# Nanobody variants against mycobacterial RNA polymerase subunit sigma-70

Target, Mycobacterium sigma-70 (possibly a single domain): MTASRVGAPDPGLVEVLAGARTIALNFWNADEFDIYDCLRRSWYVREMPIALAAVLRATRRAVPGGDLYAVNDAEGCTAQRIAEVFNVAIAKVLQAQRKSGTQVAGAAKSVPFTGGGGR

Starting nanobody: EVQLVESGGGVVQPGGSLRLSCAASGFPLSFYLMYWYRQAAGIERELIAAILRSGNTNYVDSVKGRFTISRDNSENTMYLQMNSLRAEDTGLYYCARQESREPREPRYPGGISWGQGTLVTVSS

Predicted starting complex, target first:
Amino acid sequence: MTASRVGAPDPGLVEVLAGARTIALNFWNADEFDIYDCLRRSWYVREMPIALAAVLRATRRAVPGGDLYAVNDAEGCTAQRIAEVFNVAIAKVLQAQRKSGTQVAGAAKSVPFTGGGGR
Amino acid sequence: EVQLVESGGGVVQPGGSLRLSCAASGFPLSFYLMYWYRQAAGIERELIAAILRSGNTNYVDSVKGRFTISRDNSENTMYLQMNSLRAEDTGLYYCARQESREPREPRYPGGISWGQGTLVTVSS
Repeated sequence: MTASRVGAPDPGLVEVLAGARTIALNFWNADEFDIYDCLRRSWYVREMPIALAAVLRATRRAVPGGDLYAVNDAEGCTAQRIAEVFNVAIAKVLQAQRKSGTQVAGAAKSVPFTGGGGR
Repeated sequence: EVQLVESGGGVVQPGGSLRLSCAASGFPLSFYLMYWYRQAAGIERELIAAILRSGNTNYVDSVKGRFTISRDNSENTMYLQMNSLRAEDTGLYYCARQESREPREPRYPGGISWGQGTLVTVSS
């Protein structure tokens, strides 16, 4: 799935979440490298002026009740499950940006990259 | 004072090997999550390897099987053994320590301590 640059007031939010997803797939461990470590490691290397609190809010909206501990610490949790939390967060951010009217009808392009394509 | 000093970078041909060192002072290295990052020109720093407090290790896919992170607690030094080097491995290599004072849930901008970086150039 290739990155999209949705006009949005905060393009860095999607980038941080996407970086956290990649880190989760390679480094996540329930006990020693949890979902918060994935977020932190992605956030630290960004030079964009995005507040860590905004990243956390977006991530919490991807899980029931905003309880990231419950998801991370659940028996049987996997790196894939954590990566999916970030996928859902990204989808919700992009949806919210469309609803705010930042999209102009059809201008933003394209199903080829949106429904489908990454890093 | 926390200090991280990388060394061991240099110029090497494709297929060659280098061993990077990260000498730590001001803290016992084994108590912390420790990392290697690299940065190619014009690109953001990339997390490539981590060694956990348990001693378990993780790697990004692009270096798995070629790079090995390790530590020597008696010398308070972390290492990155890099084998089968490729041109795309060229960059500045940083060791890094997670700041231990962060709460599990990051309410504040956490800290990370960086070394100065050591340059690795892979060229024919």

The site spanned target helices and loops, combining aromatic residues (Phe27, Phe33, Trp43, Tyr44) with charged ones (Glu32, Asp34, Arg40, Arg41, Asp73). The binder's CDR2 lay against target Phe27 and Glu32, while CDR3 covered the region around target Arg40 and Tyr44.

All structures and binding effects described here were computed, not measured. Numbering is sequential along each chain. Each trial mutated the running best nanobody and was compared with it.

## CDR3 and the surface around target Arg40

Trial 1 put glutamate in place of Pro109, which contacted target Trp43, and leucine in place of Ile112, which contacted target Tyr44. Predicted affinity increased, and both mutations were carried forward. The new residues kept those contacts, Leu112 also reached target Arg41, and the binder's Gly110 backbone gained a hydrogen bond to that arginine. The loop may have settled more closely, though neither mutation was tested alone.

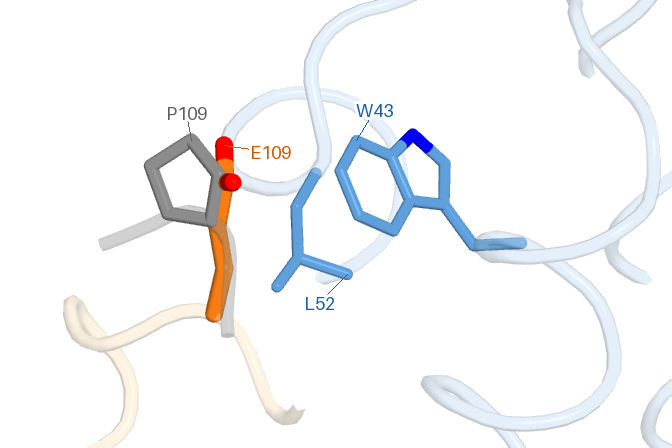
Glutamate in place of Pro109 near target Trp43 and Leu52, with the old side chain gray, the new one orange and target residues blue. In every panel, a dashed line is a polar contact in that particular model; the description keeps to bonds found in a majority of the models.

Trial 2 tested glycine in place of Glu109, which rested against target Trp43. Predicted binding was essentially unchanged, and the running best stood. Glycine only grazed the target, suggesting that the glutamate side chain contributed little.

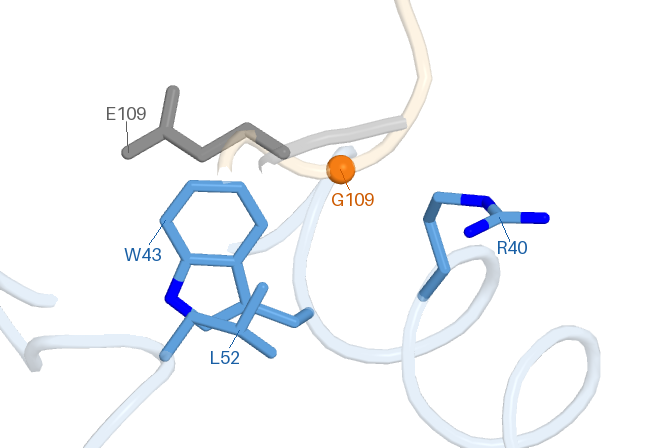
Glycine in place of Glu109, with target Arg40, Trp43 and Leu52.

Trial 3 combined valine in place of Arg104 with tryptophan in place of Gly110. The arginine had formed salt bridges with target Asp34 and Asp73 and contacted target Tyr69; the glycine backbone had bonded to target Arg41. The predicted effect was negative. Val104 lost the salt bridges, while Trp110 kept the backbone bond and lay against target Arg40. Either lost charge pairing or added bulk could have been responsible.

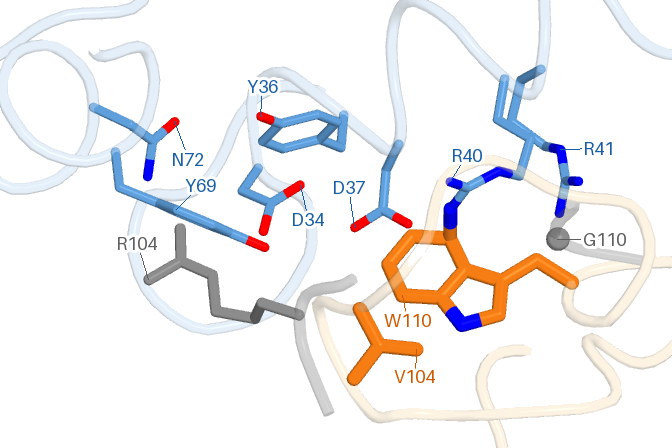
Valine in place of Arg104 and tryptophan in place of Gly110, with target residues including Asp34, Arg40, Arg41 and Tyr69.

Trial 4 placed serine alone at the salt-bridging Arg104 position. Predicted affinity stayed level, and the mutation was not kept. Serine made no stable contact, so the salt bridges appeared dispensable, perhaps because water competes for exposed charges. This made Trp110 the likelier liability in trial 3.

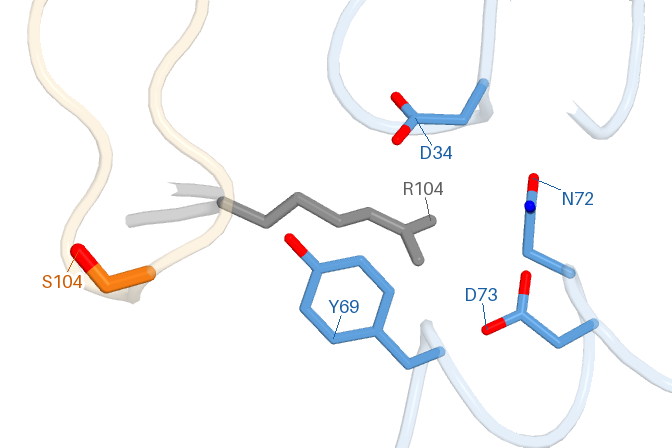
Serine in place of Arg104, with target Asp34, Tyr69, Asn72 and Asp73.

Trial 5 introduced tryptophan in place of Leu112, which sat against target Arg41 and Tyr44. Predicted affinity decreased sharply. Tryptophan touched both, but binder Gln98 and Gly110 lost their hydrogen bonds to target Arg41, suggesting that the large ring crowded its neighbors.

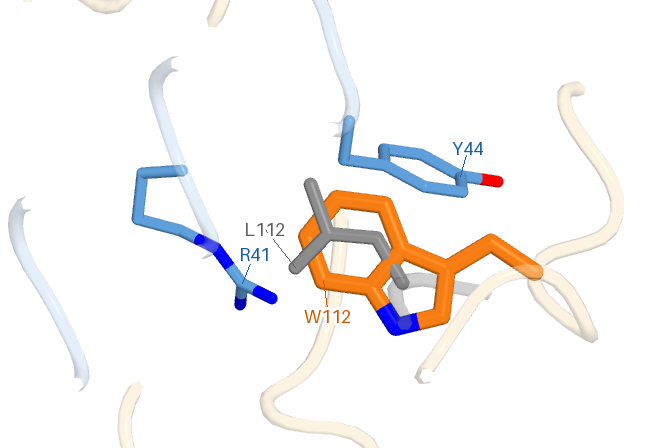
Tryptophan in place of Leu112 by target Arg41 and Tyr44, with the old binder overlaid on the new pose.

Trial 6 put leucine in place of the salt-bridging Arg104 and aspartate in place of Gly110, the backbone partner of target Arg41. The pair was predicted to impair binding. Leu104 met target Tyr36, and Asp110 formed a salt bridge with target Arg40 but approached target Asp37. Repulsion between the acids and loss of the backbone bond may have outweighed the new bridge.

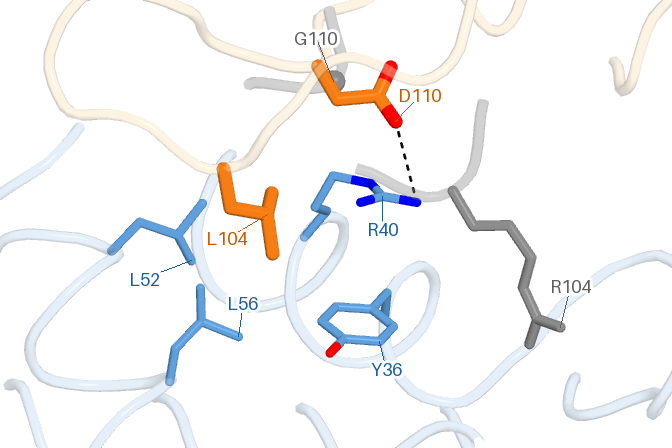
Leucine in place of Arg104 and aspartate in place of Gly110 near target Tyr36, Arg40, Leu52 and Leu56, with the old binder overlaid on the new pose.

Trial 7 tested isoleucine in place of Tyr108, which shared a backbone hydrogen bond with target Arg40. The predicted effect was neutral, and tyrosine stayed. Isoleucine only brushed target Arg40 and Leu52, implying that the bond was not essential.

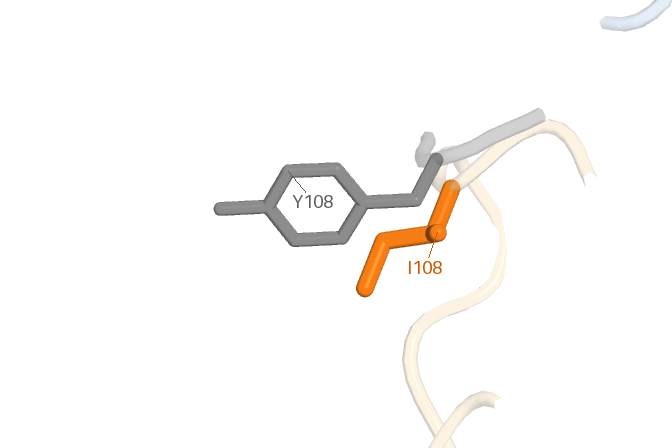
Isoleucine in place of Tyr108, with no target residue near enough to draw.

## CDR2 and CDR3, from target Phe27 to Tyr44

Trial 8 paired asparagine in place of Tyr59, which lightly touched target Asn26 and Phe27, with tyrosine in place of Leu112, beside target Arg41 and Tyr44. The variant was predicted to bind far worse. It could not be positioned reliably, leaving its contacts unknown, although the result was consistent with poor tolerance of a ring at position 112.

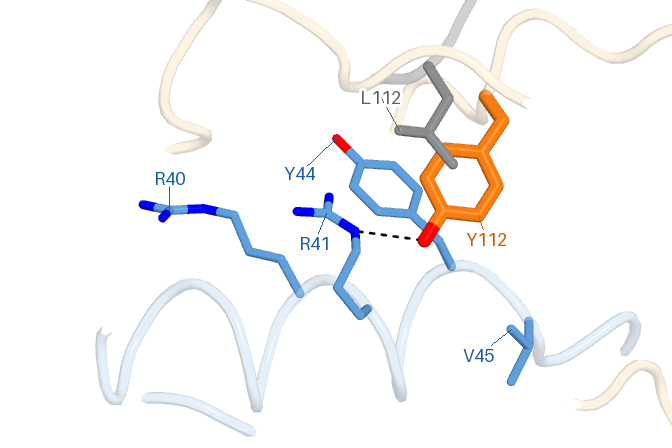
Tyrosine in place of Leu112, with target Arg40, Arg41, Tyr44 and Val45.

Trial 9 replaced two hydrogen-bond partners of target Arg41, with tyrosine in place of Gln98 and methionine in place of Gly110. The predicted effect was strongly negative. No dependable model of the complex emerged, so crowding around the arginine remained only a possibility.

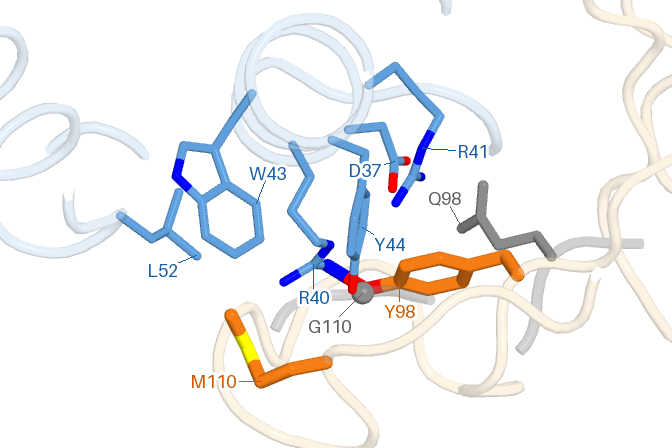
Tyrosine in place of Gln98 and methionine in place of Gly110, with target residues including Arg40, Arg41 and Tyr44.

Trial 10 put glycine in place of Ser54, which bonded to target Glu32 through both side chain and backbone, and tyrosine in place of Gly111, which skimmed target Arg41 and Tyr44. Predicted affinity hardly moved, and neither mutation was kept. Gly54 retained the backbone bond and Tyr111 leaned on target Tyr44; the effects may have been small or offsetting.

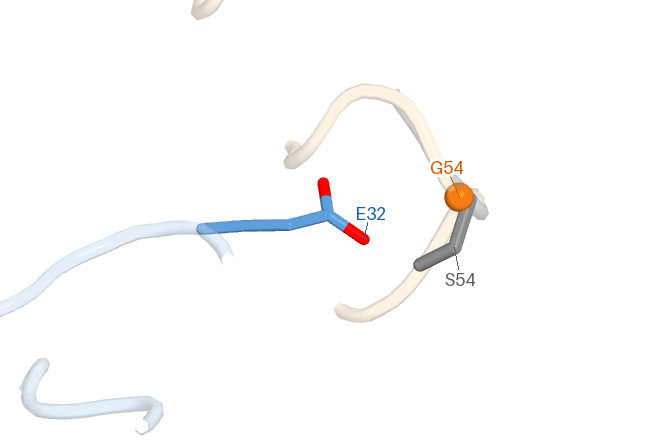
Glycine in place of Ser54, with target Glu32.

Trial 11 introduced proline in place of Tyr59, at the margin of target Asn26 and Phe27. It was predicted to impair binding severely. Proline made similarly faint contacts, which did not explain the loss. Its constrained backbone and missing amide hydrogen may have distorted the binder strand facing target Phe27.

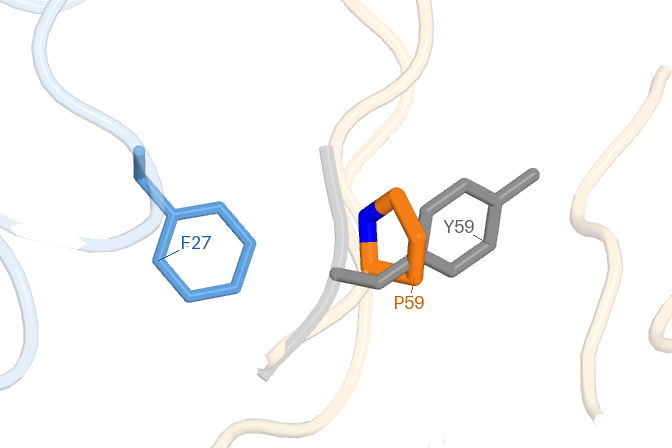
Proline in place of Tyr59, with target Phe27.

## CDR1 and the other loops around the site

Trial 12 combined aspartate in place of Phe31, which had no stable target contact, with aspartate in place of Glu109, next to target Trp43. The variant was predicted to bind better and became the running best. Asp31 made no lasting contact either, and Asp109 touched the target only lightly, so the contacts offered no clear explanation.

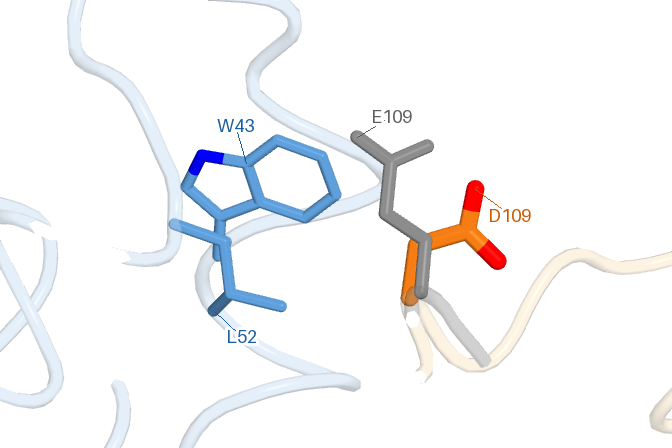
Aspartate in place of Glu109, with target Trp43 and Leu52.

Trial 13 put tryptophan in place of Arg104, the partner of target Asp34 and Asp73, and methionine in place of Tyr108, which contacted target Arg40. Predicted affinity decreased. The binder shifted, with Trp104 against target Tyr36 and Tyr69 and Met108 just reaching target Leu52. Both positions had tolerated single mutations, so these particular side chains or their combination probably caused the loss.

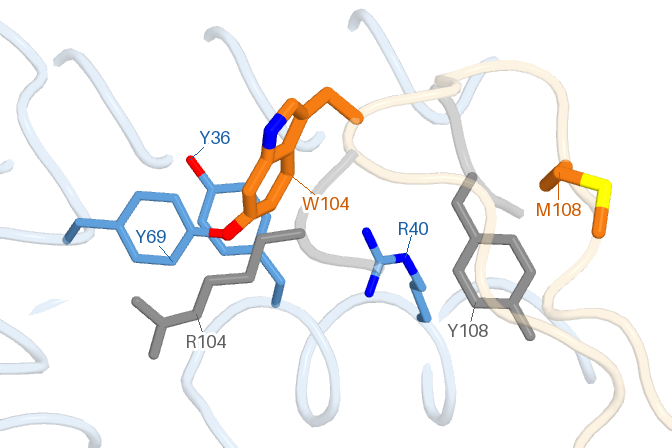
Tryptophan in place of Arg104 and methionine in place of Tyr108 near target Tyr36, Arg40 and Tyr69, with the old binder overlaid on the new pose.

Trial 14 tested histidine in place of binder Leu52, which contacted target Asn29, Glu32 and Phe33, and aspartate in place of Leu112, against target Arg41 and Tyr44. Predicted affinity decreased steeply. His52 still met target Glu32 and Phe33, and Asp112 formed a salt bridge with target Arg41, but binder Ser54 and Gly110 lost their backbone bonds. Partly burying a charge may have been costly, although either mutation could have contributed.

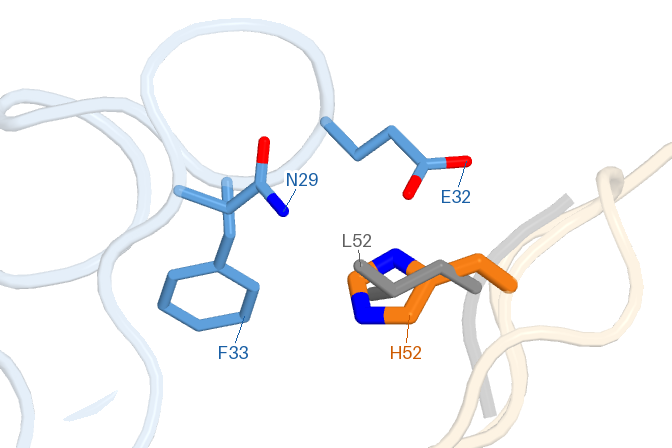
Histidine in place of binder Leu52, with target Asn29, Glu32 and Phe33.

Trial 15 changed two lightly contacting residues, with aspartate in place of Tyr59, near target Phe27, and proline in place of Gly111, near target Tyr44. The variant was predicted to bind much worse. Asp59 stayed peripheral, Pro111 had no stable contact, and binder Gly110 lost its bond to target Arg41. Proline may have bent the loop, or Tyr59 may have been needed to support the binder's fold.

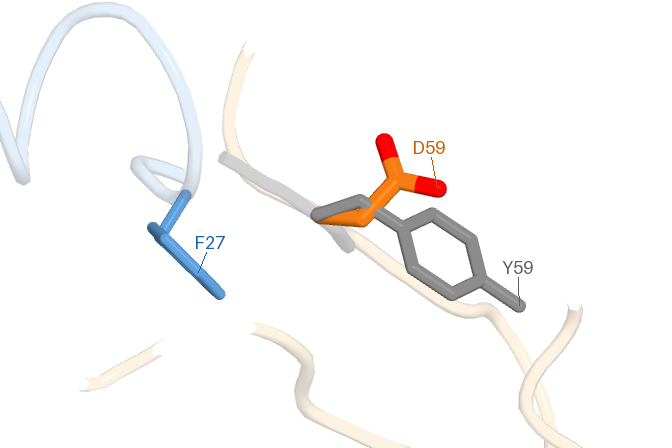
Aspartate in place of Tyr59, with target Phe27.

Trial 16 introduced proline in place of binder Leu33, which rested on target Phe33. The mutation was predicted to improve binding and was carried forward. Proline made no persistent contact, but binder Asn56 gained a hydrogen bond to target Glu32. A stiffer CDR1 may have helped position the neighboring CDR2.

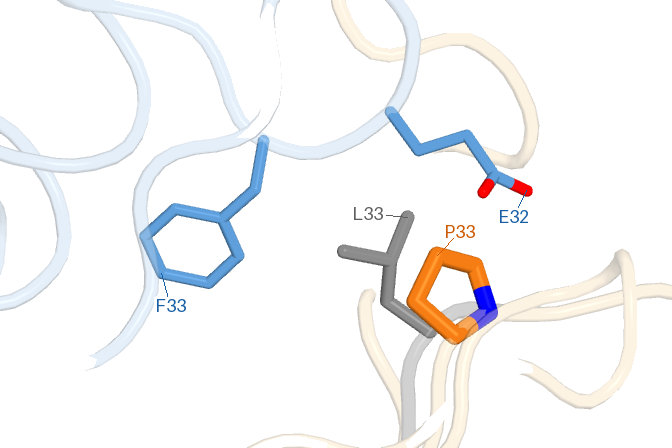
Proline in place of Leu33, with target Glu32 and Phe33.

Trial 17 put glycine in place of both Asn58, which lay against target Phe27, and Asp109, which grazed target Trp43 and its neighbors. The predicted effect was large and negative. The binder shifted, Gly58 scarcely reached target Phe27, and Gly109 had no stable contact. Since glycine at 109 had been tolerated in an earlier background, the loss of Asn58 was the likelier cause.

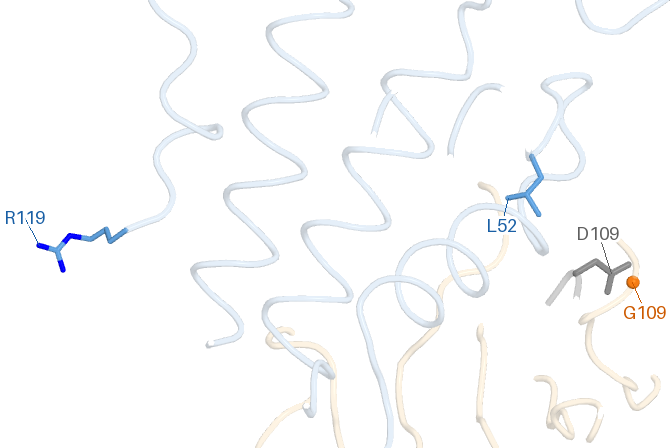
Glycine in place of Asp109, with target Leu52 and Arg119.

Trial 18 paired glycine in place of Ser54, bonded to target Glu32, with lysine in place of Gly110, bonded to target Arg41. Predicted affinity decreased greatly. The binder moved, and both positions lost their hydrogen bonds. Gly54 had been tolerated in trial 10, which cast suspicion on the long, positive lysine near target Arg40 and Arg41.

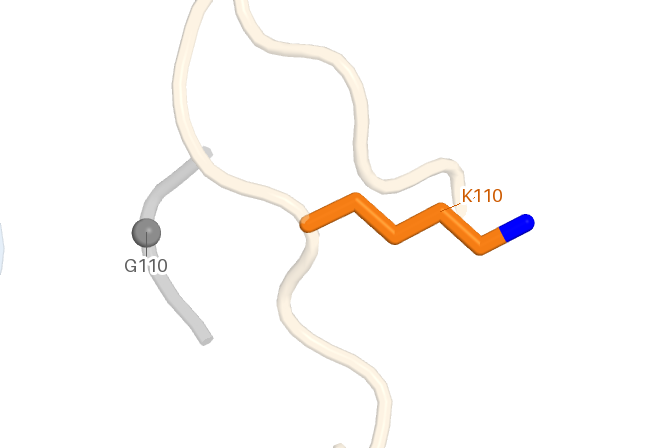
Lysine in place of Gly110, with the old binder overlaid on the new pose and no target residue near enough to draw.

## The whole interface

The overall best came from trial 16 and was predicted to bind far better than the start. It carried aspartate in place of Phe31, proline in place of Leu33, aspartate in place of Pro109 and leucine in place of Ile112.

Final nanobody: EVQLVESGGGVVQPGGSLRLSCAASGFPLSDYPMYWYRQAAGIERELIAAILRSGNTNYVDSVKGRFTISRDNSENTMYLQMNSLRAEDTGLYYCARQESREPREPRYDGGLSWGQGTLVTVSS

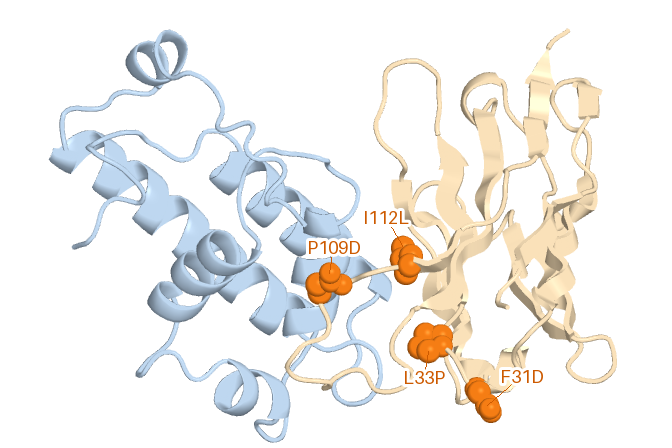
The final complex, with the target pale blue, the binder pale orange and side chains that differ from the start as orange spheres.

At target Arg41 and Tyr44, the predictions favored a medium-sized aliphatic residue, leucine, at binder position 112 and glycine at 110 for a close backbone hydrogen bond. Binder Tyr35 and Tyr37 also engaged target Arg41 but were never varied. Target Phe27 was covered by binder Leu47, Ala50, Asn58 and Val60, while target Glu32 met binder Leu52 and the hydrogen-bonding Ser54 and Asn56. Proline at binder position 33 was favored despite little direct contact, as were the aspartates at 31 and 109 taken together. Binder positions 104, 108 and 109 each tolerated a smaller side chain.

The predictions disfavored every variant with an aromatic or acidic residue at 112, or with a replacement for Gly110, Tyr59 or Asn58, although most of these carried a second mutation. Overall, they favored preserving backbone shape and a close fit around target Phe27, Arg41 and Tyr44 over adding bulk or salt bridges.